The surface to picture is a mostly helical patch on a carrier domain-containing protein from Enterobacterales. Leucines, valines and a phenylalanine lie beside a short loop, with charged residues around the edges. A 69-residue minibinder covers this patch with two helices and its N-terminal tail.

Here is the target: MMIDVKEVCEQISILVPDITVQPDDKLDESGIDSMTLVRLVLQLESFFDVVIPDALLGAETFKTPRNITEALNSSKDNSL

And here is the starting binder: MPPATLEQAQELFDIFSDGARALFEELDRIGAEEGGDEATQAAIRDYKAKFRDLMARVQRHIDELAAQQ

Predicted starting complex, target first:
């Protein structure tokens, strides 16, 4: 039911196999460029079958895998 | 997690716009290399549409926040 931050980190590794990130790593300091970030958002919404709430669409949300995970889980609270 | 501020939403829009430019250029290159295979072209169109929808969501949020000023 709740998405684990490790699952998000795994999806990042699938998208960029040369990079391994930890839950609190800053993605813009980990070699994730803007094109990859866009691809990641679309991949995560598709894989987890969720839509990130519009209110959370801001740069802070995508700074770390943990922040992304929190945003994804916020949408699951609304999916019931 | 607190809602995004107007500044944070605007910054995200700029990041995603830059990423989209690079992404669409790459998708156009792939489409040209495949020689017009319909399945590939359809997948590219669908992916571009998903991204355009994502950008529209960010823009709507910016517009809503600006209206609250």
């Amino acid at each position: 039911m709740m998405i684990d931050v490790k699952e998000v980190c795994e999806q990042i590794s699938i998208l960029v196999p040369d990079i391994t990130v930890q839950p609190d790593d800053k993605l813009d300091e980990s070699g994730i460029d803007s094109m990859t970030l866009v691809r990641l958002v679309l991949q995560l919404e598709s894989f987890f079958d969720v839509v990130i709430p519009d209110a959370l669409l801001g740069a802070e949300t995508f700074k770390t895998p943990r922040n992304i995970t929190e945003a994804l889980n916020s949408s699951k609270d609304n999916s019931l | 997690m607190p809602p995004a501020t107007l500044e944070q939403a605007q910054e995200l829009f700029d990041i995603f716009s830059d990423g989209a430019r690079a992404l669409f250029e790459e998708l156009d290159r792939i489409g040209a290399e495949e020689g017009g295979d319909e399945a590939t072209q359809a997948a590219i169109r669908d992916y571009k549409a998903k991204f355009r929808d994502l950008m529209a969501r960010v823009q709507r949020h910016i517009d809503e926040l600006a209206a609250q000023q």

Every structure and outcome here is a prediction, with no measured affinity behind it. We compare each variant with the reference, the best design so far, and carry mutations forward only when they improve on it.

We begin in the binder's first helix. With Gly19Gln in place, the binder appears to roughly match the reference in predicted affinity. Glycine's backbone hydrogen-bonds to target Ser34, whereas glutamine rests against Ser34, Met35 and Val38. Binder Asp18 also loses its hydrogen bond to that serine, so gains and losses may cancel. We keep the glycine.

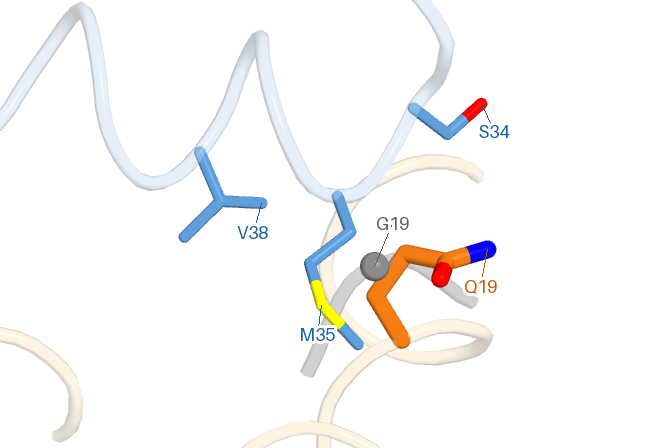
Gly19Gln, with the old residue gray, the new one orange, and target Ser34, Met35 and Val38 blue. The close-ups each come from a single predicted structure, whose polar contacts are dashed; the text counts only contacts that most of the models share.

Predicted affinity after His61Ala is greatly improved. In the second helix, histidine touches target Asp54 and Ala55 and hydrogen-bonds to the Asp54 backbone; alanine merely sits against Asp54. That aspartate's salt bridge passes from binder Arg57 to Arg60, and binder Gln8 gains contact with target Gly58. Perhaps the smaller residue lets the helices settle better, even though binder Glu64 now approaches the like-charged aspartate. This variant becomes the reference.

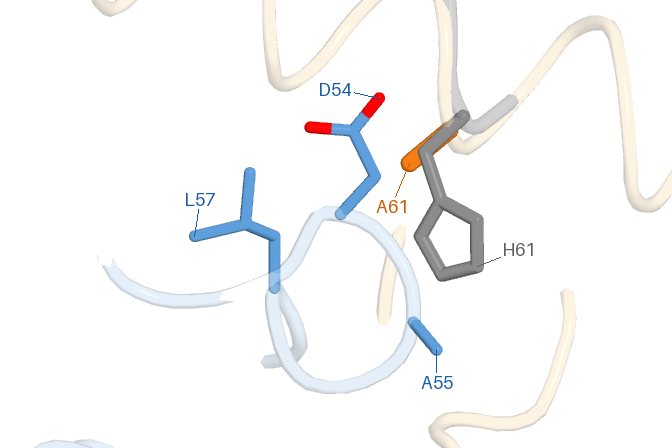
His61Ala beside target Asp54, Ala55 and Leu57.

With Ala22Lys in place, the target is predicted to be engaged about as well as by the reference. Either side chain leans from the first helix onto target Met35, and the added charge finds no partner. The reference stands.

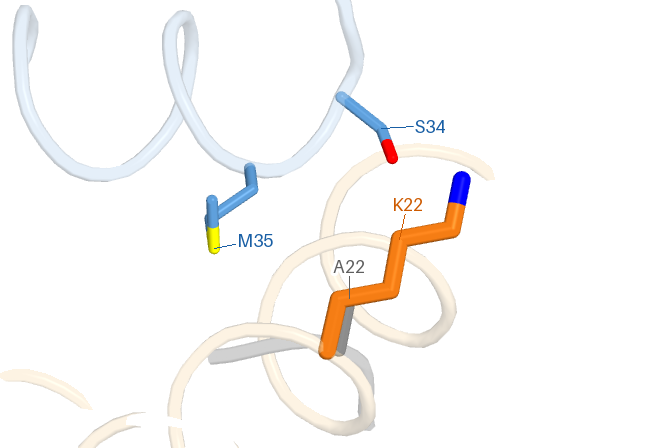
Ala22Lys with target Ser34 and Met35.

The thing to know about Met1Leu + Arg57Met is that it greatly weakens the predicted interaction. In the reference, binder Met1 lies against target Leu56, Thr61, Asn67 and Glu70, while binder Arg57 forms a salt bridge with target Glu45 and a hydrogen bond to the Ile52 backbone. The variant cannot be placed reliably. Methionine's inability to replace those polar bonds is a plausible cause, though neither mutation is tested alone.

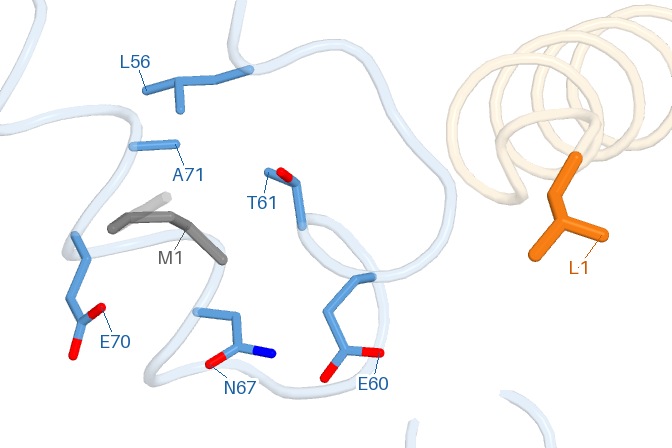
Met1Leu laid onto the reference pose, near target Leu56, Thr61, Asn67 and Glu70.

Asp18Asn + Gly19Ile seems to diminish predicted affinity sharply. Binder Asp18 only grazes target Ser34 in this reference, while Gly19 hydrogen-bonds to it. No dependable arrangement emerges for the variant. Since glutamine is tolerated at 19, size alone is a poor explanation; isoleucine's branching near the backbone, or the lost charge next door, may matter.

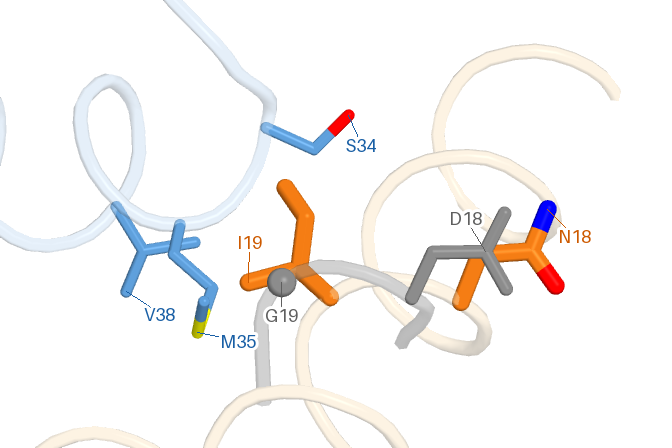
Asp18Asn + Gly19Ile facing target Ser34, Met35 and Val38.

Ala9Trp + Leu12Tyr is classed, by prediction, as strongly affinity-reducing. On the first helix, Ala9 skims target Leu57 and Gly58, and binder Leu12 nestles against both, plus Ala59 and Phe62. The new contacts are uncertain, but two large aromatic side chains could well crowd this target loop.

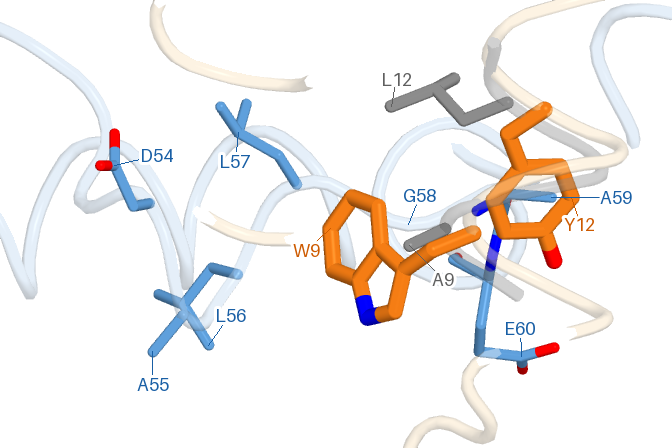
Ala9Trp + Leu12Tyr overlaid on the reference pose, by target Leu57, Gly58 and Ala59.

With Gln8Tyr in place, the modelled binder appears to fall far short of the reference. Binder Gln8 touches target Gly58 and makes a backbone-to-backbone hydrogen bond with Ala59. Tyrosine has the same backbone atoms, yet yields no convincing complex, so its ring may prevent that close approach.

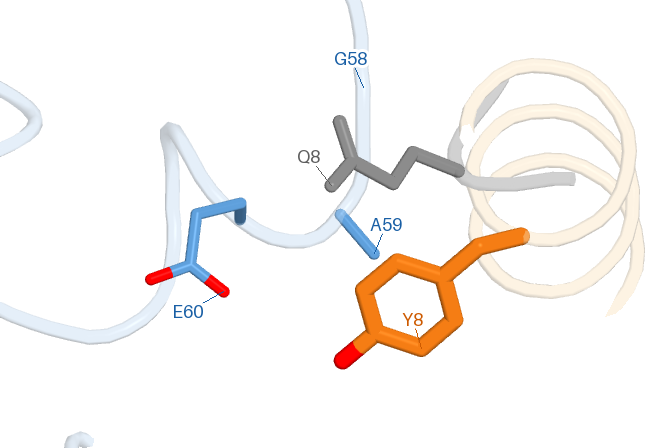
Gln8Tyr set onto the reference pose, with target Gly58, Ala59 and Glu60.

Computed affinity after Ala4His is greatly reduced. In the binder's tail, alanine shares a backbone hydrogen bond with target Ala55. Histidine bonds to the backbones of target Ala55 and Leu57 and touches the whole stretch from Ala55 to Gly58, while binder Gln8 loses its contact with that glycine. The contacts look richer, and they do not readily explain the drop.

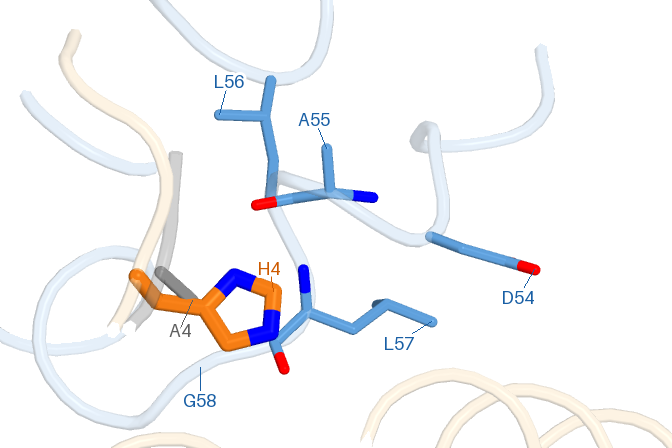
Ala4His alongside target residues Asp54 through Gly58.

With Phe16Trp + Ala22Met in place, we expect the target to be engaged far worse than by the reference. Binder Phe16 sits among target Leu37, Val38, Val41 and Phe62, and binder Ala22 meets Met35. The variant's placement is unresolved. Because position 22 accepts a long lysine, suspicion falls on tryptophan overfilling the hydrophobic site, but that remains an inference.

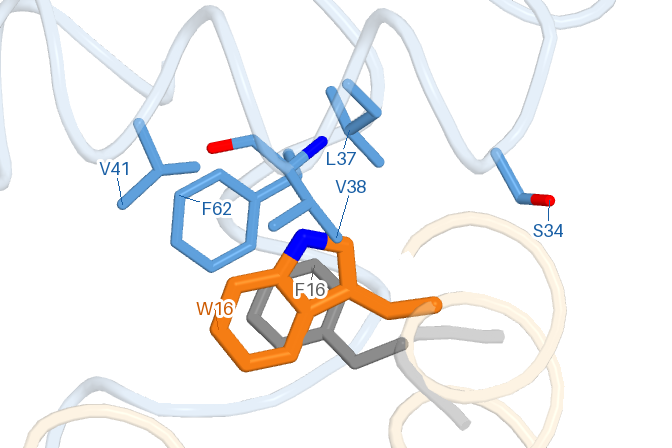
Phe16Trp laid onto the reference pose, among target Leu37, Val38, Val41 and Phe62.

The thing to know about Leu12Trp + Arg60Asn is that it severely weakens the modelled interaction. It enlarges the binder residue facing target Leu57 and Phe62, and removes the charge that pairs with target Asp54. Without a trustworthy structure, either crowding or the missing salt bridge could be responsible.

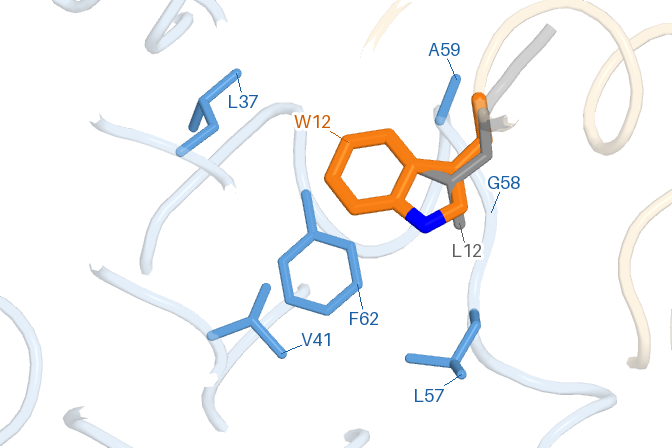
Leu12Trp near target Leu37, Leu57, Gly58 and Phe62.

Met1Phe + Arg60Lys seems to diminish computed affinity. Phenylalanine keeps methionine's contacts with target Thr61, Asn67 and Glu70 but gives up Leu56, and lysine preserves the salt bridge to target Asp54. The rigid ring may fit less well, or lysine may be an imperfect stand-in for arginine; we cannot separate the two.

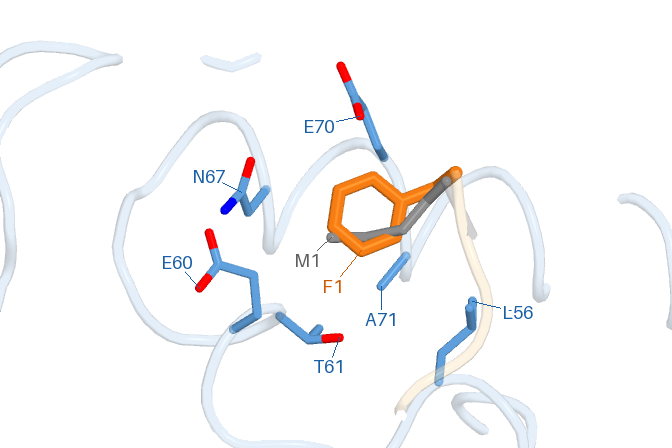
Met1Phe with target Leu56, Thr61, Asn67 and Glu70.

For Leu12Trp + Leu54Tyr, the predicted classification is strongly affinity-reducing. Tryptophan retains the neighbours of binder Leu12 and adds target Leu37, but binder Phe16 loses both Leu37 and Phe62. On the second helix, Leu54 covers target Val41 and Leu42, whereas tyrosine only brushes Leu57. Together, the bigger residues probably disturb the existing hydrophobic packing.

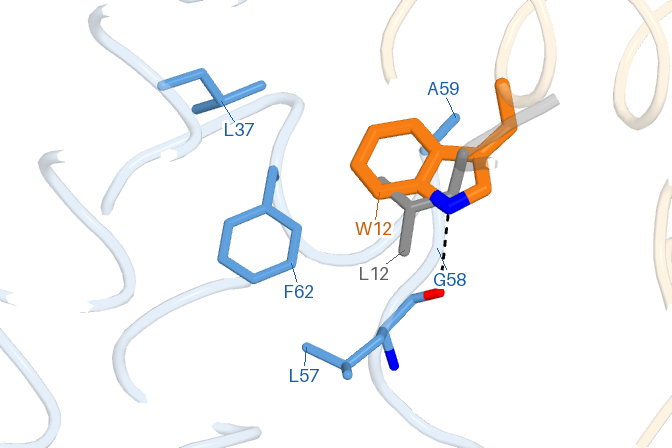
Leu12Trp among target Leu37, Leu57, Gly58, Ala59 and Phe62.

With Gln8Leu in place, the binder is predicted to underperform the reference by a wide margin. Glutamine's contacts with target Gly58 and Ala59 give way to no clear binding mode. Leucine and tyrosine each fare badly alone here, suggesting that this spot prefers a slender, polar side chain.

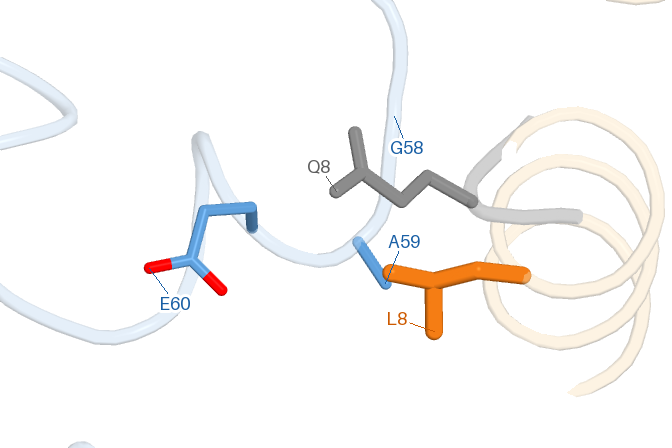
Gln8Leu overlaid on the reference pose, beside target Gly58, Ala59 and Glu60.

Expected affinity after Ala4Gly + Leu54Ile is much reduced. The original residues supply the backbone bond to target Ala55 and the packing against target Val41 and Leu42; where their replacements sit is unclear. Glycine may loosen the tail, and isoleucine, though just as greasy as leucine, branches differently and may fit poorly.

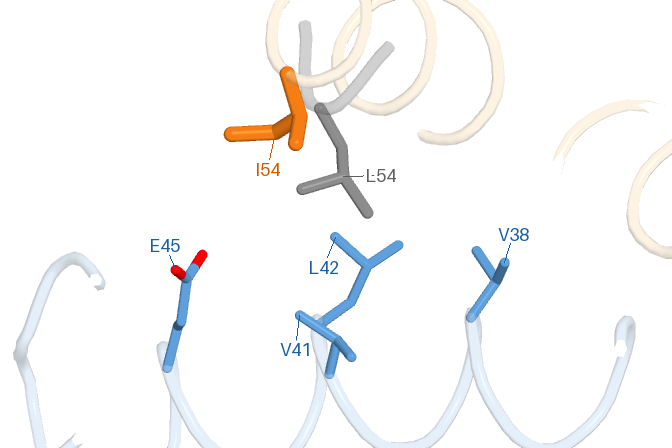
Leu54Ile set onto the reference pose, facing target Val38, Val41, Leu42 and Glu45.

With Tyr47Gln + Arg57Met in place, modelled engagement of the target is far poorer than with the reference. The second helix gives up the ring that rests on target Leu42 and the arginine that holds target Glu45 and Ile52, and no reliable complex results. Both variants containing Arg57Met do badly, which points toward the arginine without isolating it.

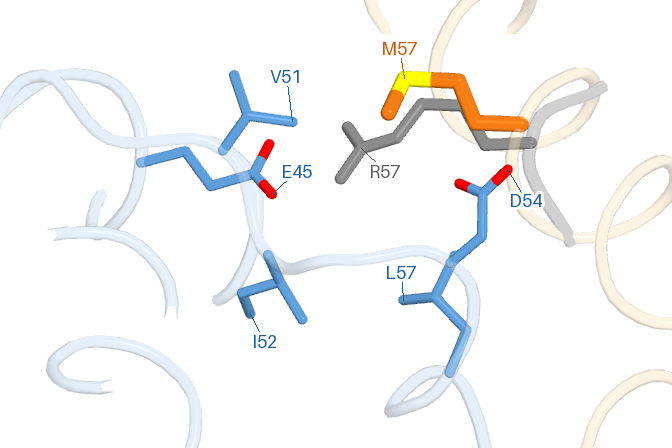
Arg57Met laid onto the reference pose, near target Glu45, Ile52 and Asp54.

The thing to know about Ala20Gly + Ala22Lys is that it strengthens the predicted interaction. Binder Ala20 has no steady target contact, and glycine only just reaches target Val38; lysine lies on target Met35, as alanine does. Since Ala22Lys alone makes little difference, the glycine seems to matter, by itself or with the lysine, though the contacts do not show why. Both mutations join His61Ala in the new reference.

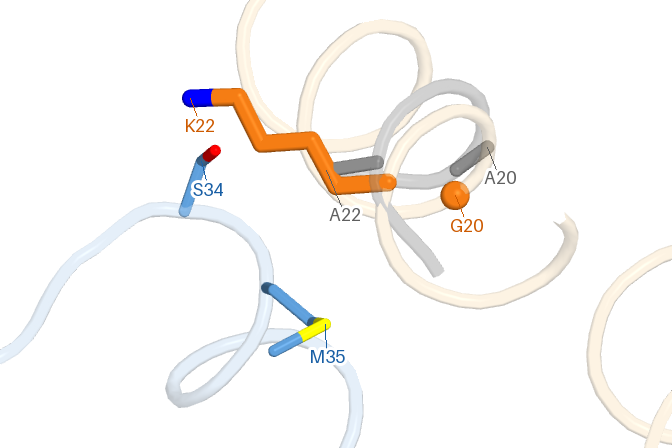
Ala20Gly + Ala22Lys with target Ser34 and Met35.

Met1Ser + Ala49Asp seems to leave predicted affinity about intact. Serine trades methionine's broad packing for a hydrogen bond to target Glu70, and binder position 49 makes no lasting contact before or after. A large hydrophobic first residue thus looks dispensable, at least in this pairing. Neither mutation is kept.

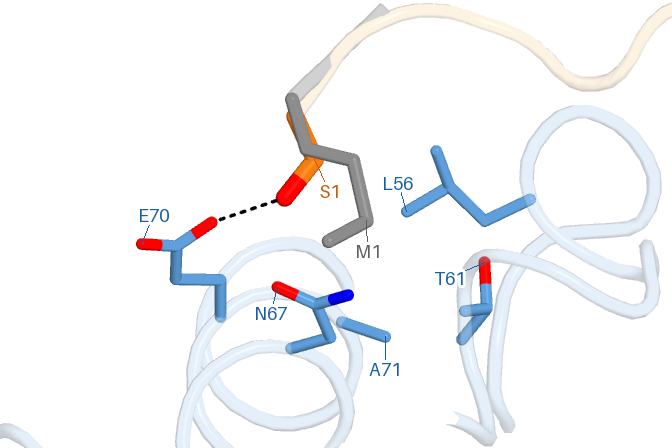
Met1Ser beside target Leu56, Thr61, Asn67 and Glu70.

Leu12His + Glu26Asp is predicted to fall in the strongly affinity-reducing class. Binder Glu26 hardly reaches target Met35, whereas binder Leu12 is tucked against target Leu57 through Ala59 and Phe62. We have no secure placement for the variant, but a polar ring in that hydrophobic site is the likelier problem.

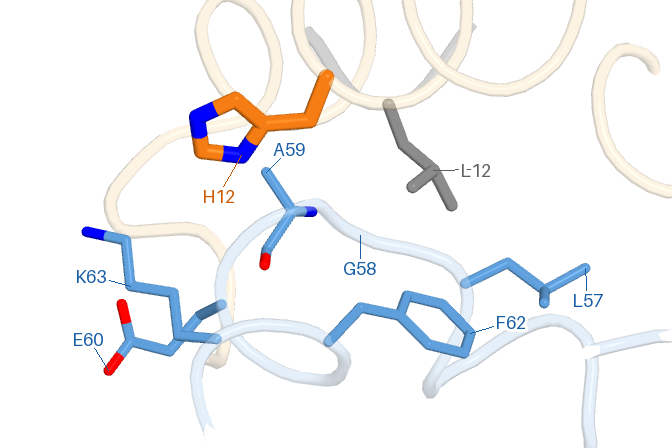
Leu12His overlaid on the reference pose, by target Leu57, Gly58, Ala59 and Phe62.

The best design overall, then, carries Ala20Gly + Ala22Lys + His61Ala. It is predicted to bind far better than the start, and its interface is modelled with confidence.

Here is its sequence: MPPATLEQAQELFDIFSDGGRKLFEELDRIGAEEGGDEATQAAIRDYKAKFRDLMARVQRAIDELAAQQ

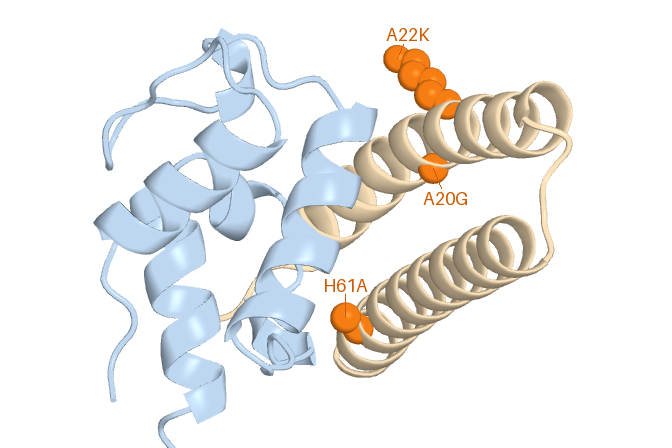
The whole final complex, with the target pale blue, the binder pale orange, and side chains that differ from the start as orange spheres.

So what does this target want? The predictions favor a closely fitted hydrophobic centre, with binder Leu12 against target Leu57 and Phe62, binder Phe16 among target Leu37, Val38 and Val41, and binder Leu54 and Tyr47 on target Leu42. Around it, they favor alanine at binder position 4 and glutamine at 8, both bonded backbone to backbone with the target, and arginines at 57 and 60 to meet target Glu45 and Asp54. They also favor small binder residues in two places: alanine at 61, and glycine at 20 when paired with lysine at 22.

They argue most directly against histidine at binder position 4 or 61 and tyrosine or leucine at 8. From paired mutations, and so less certainly, they discourage rings at 12, a larger ring at 16, isoleucine at 19, reshaping Leu54, and removing the positive charge at 57 or 60. On this surface, adding bulk to reach more of the target is no guarantee of better predicted binding.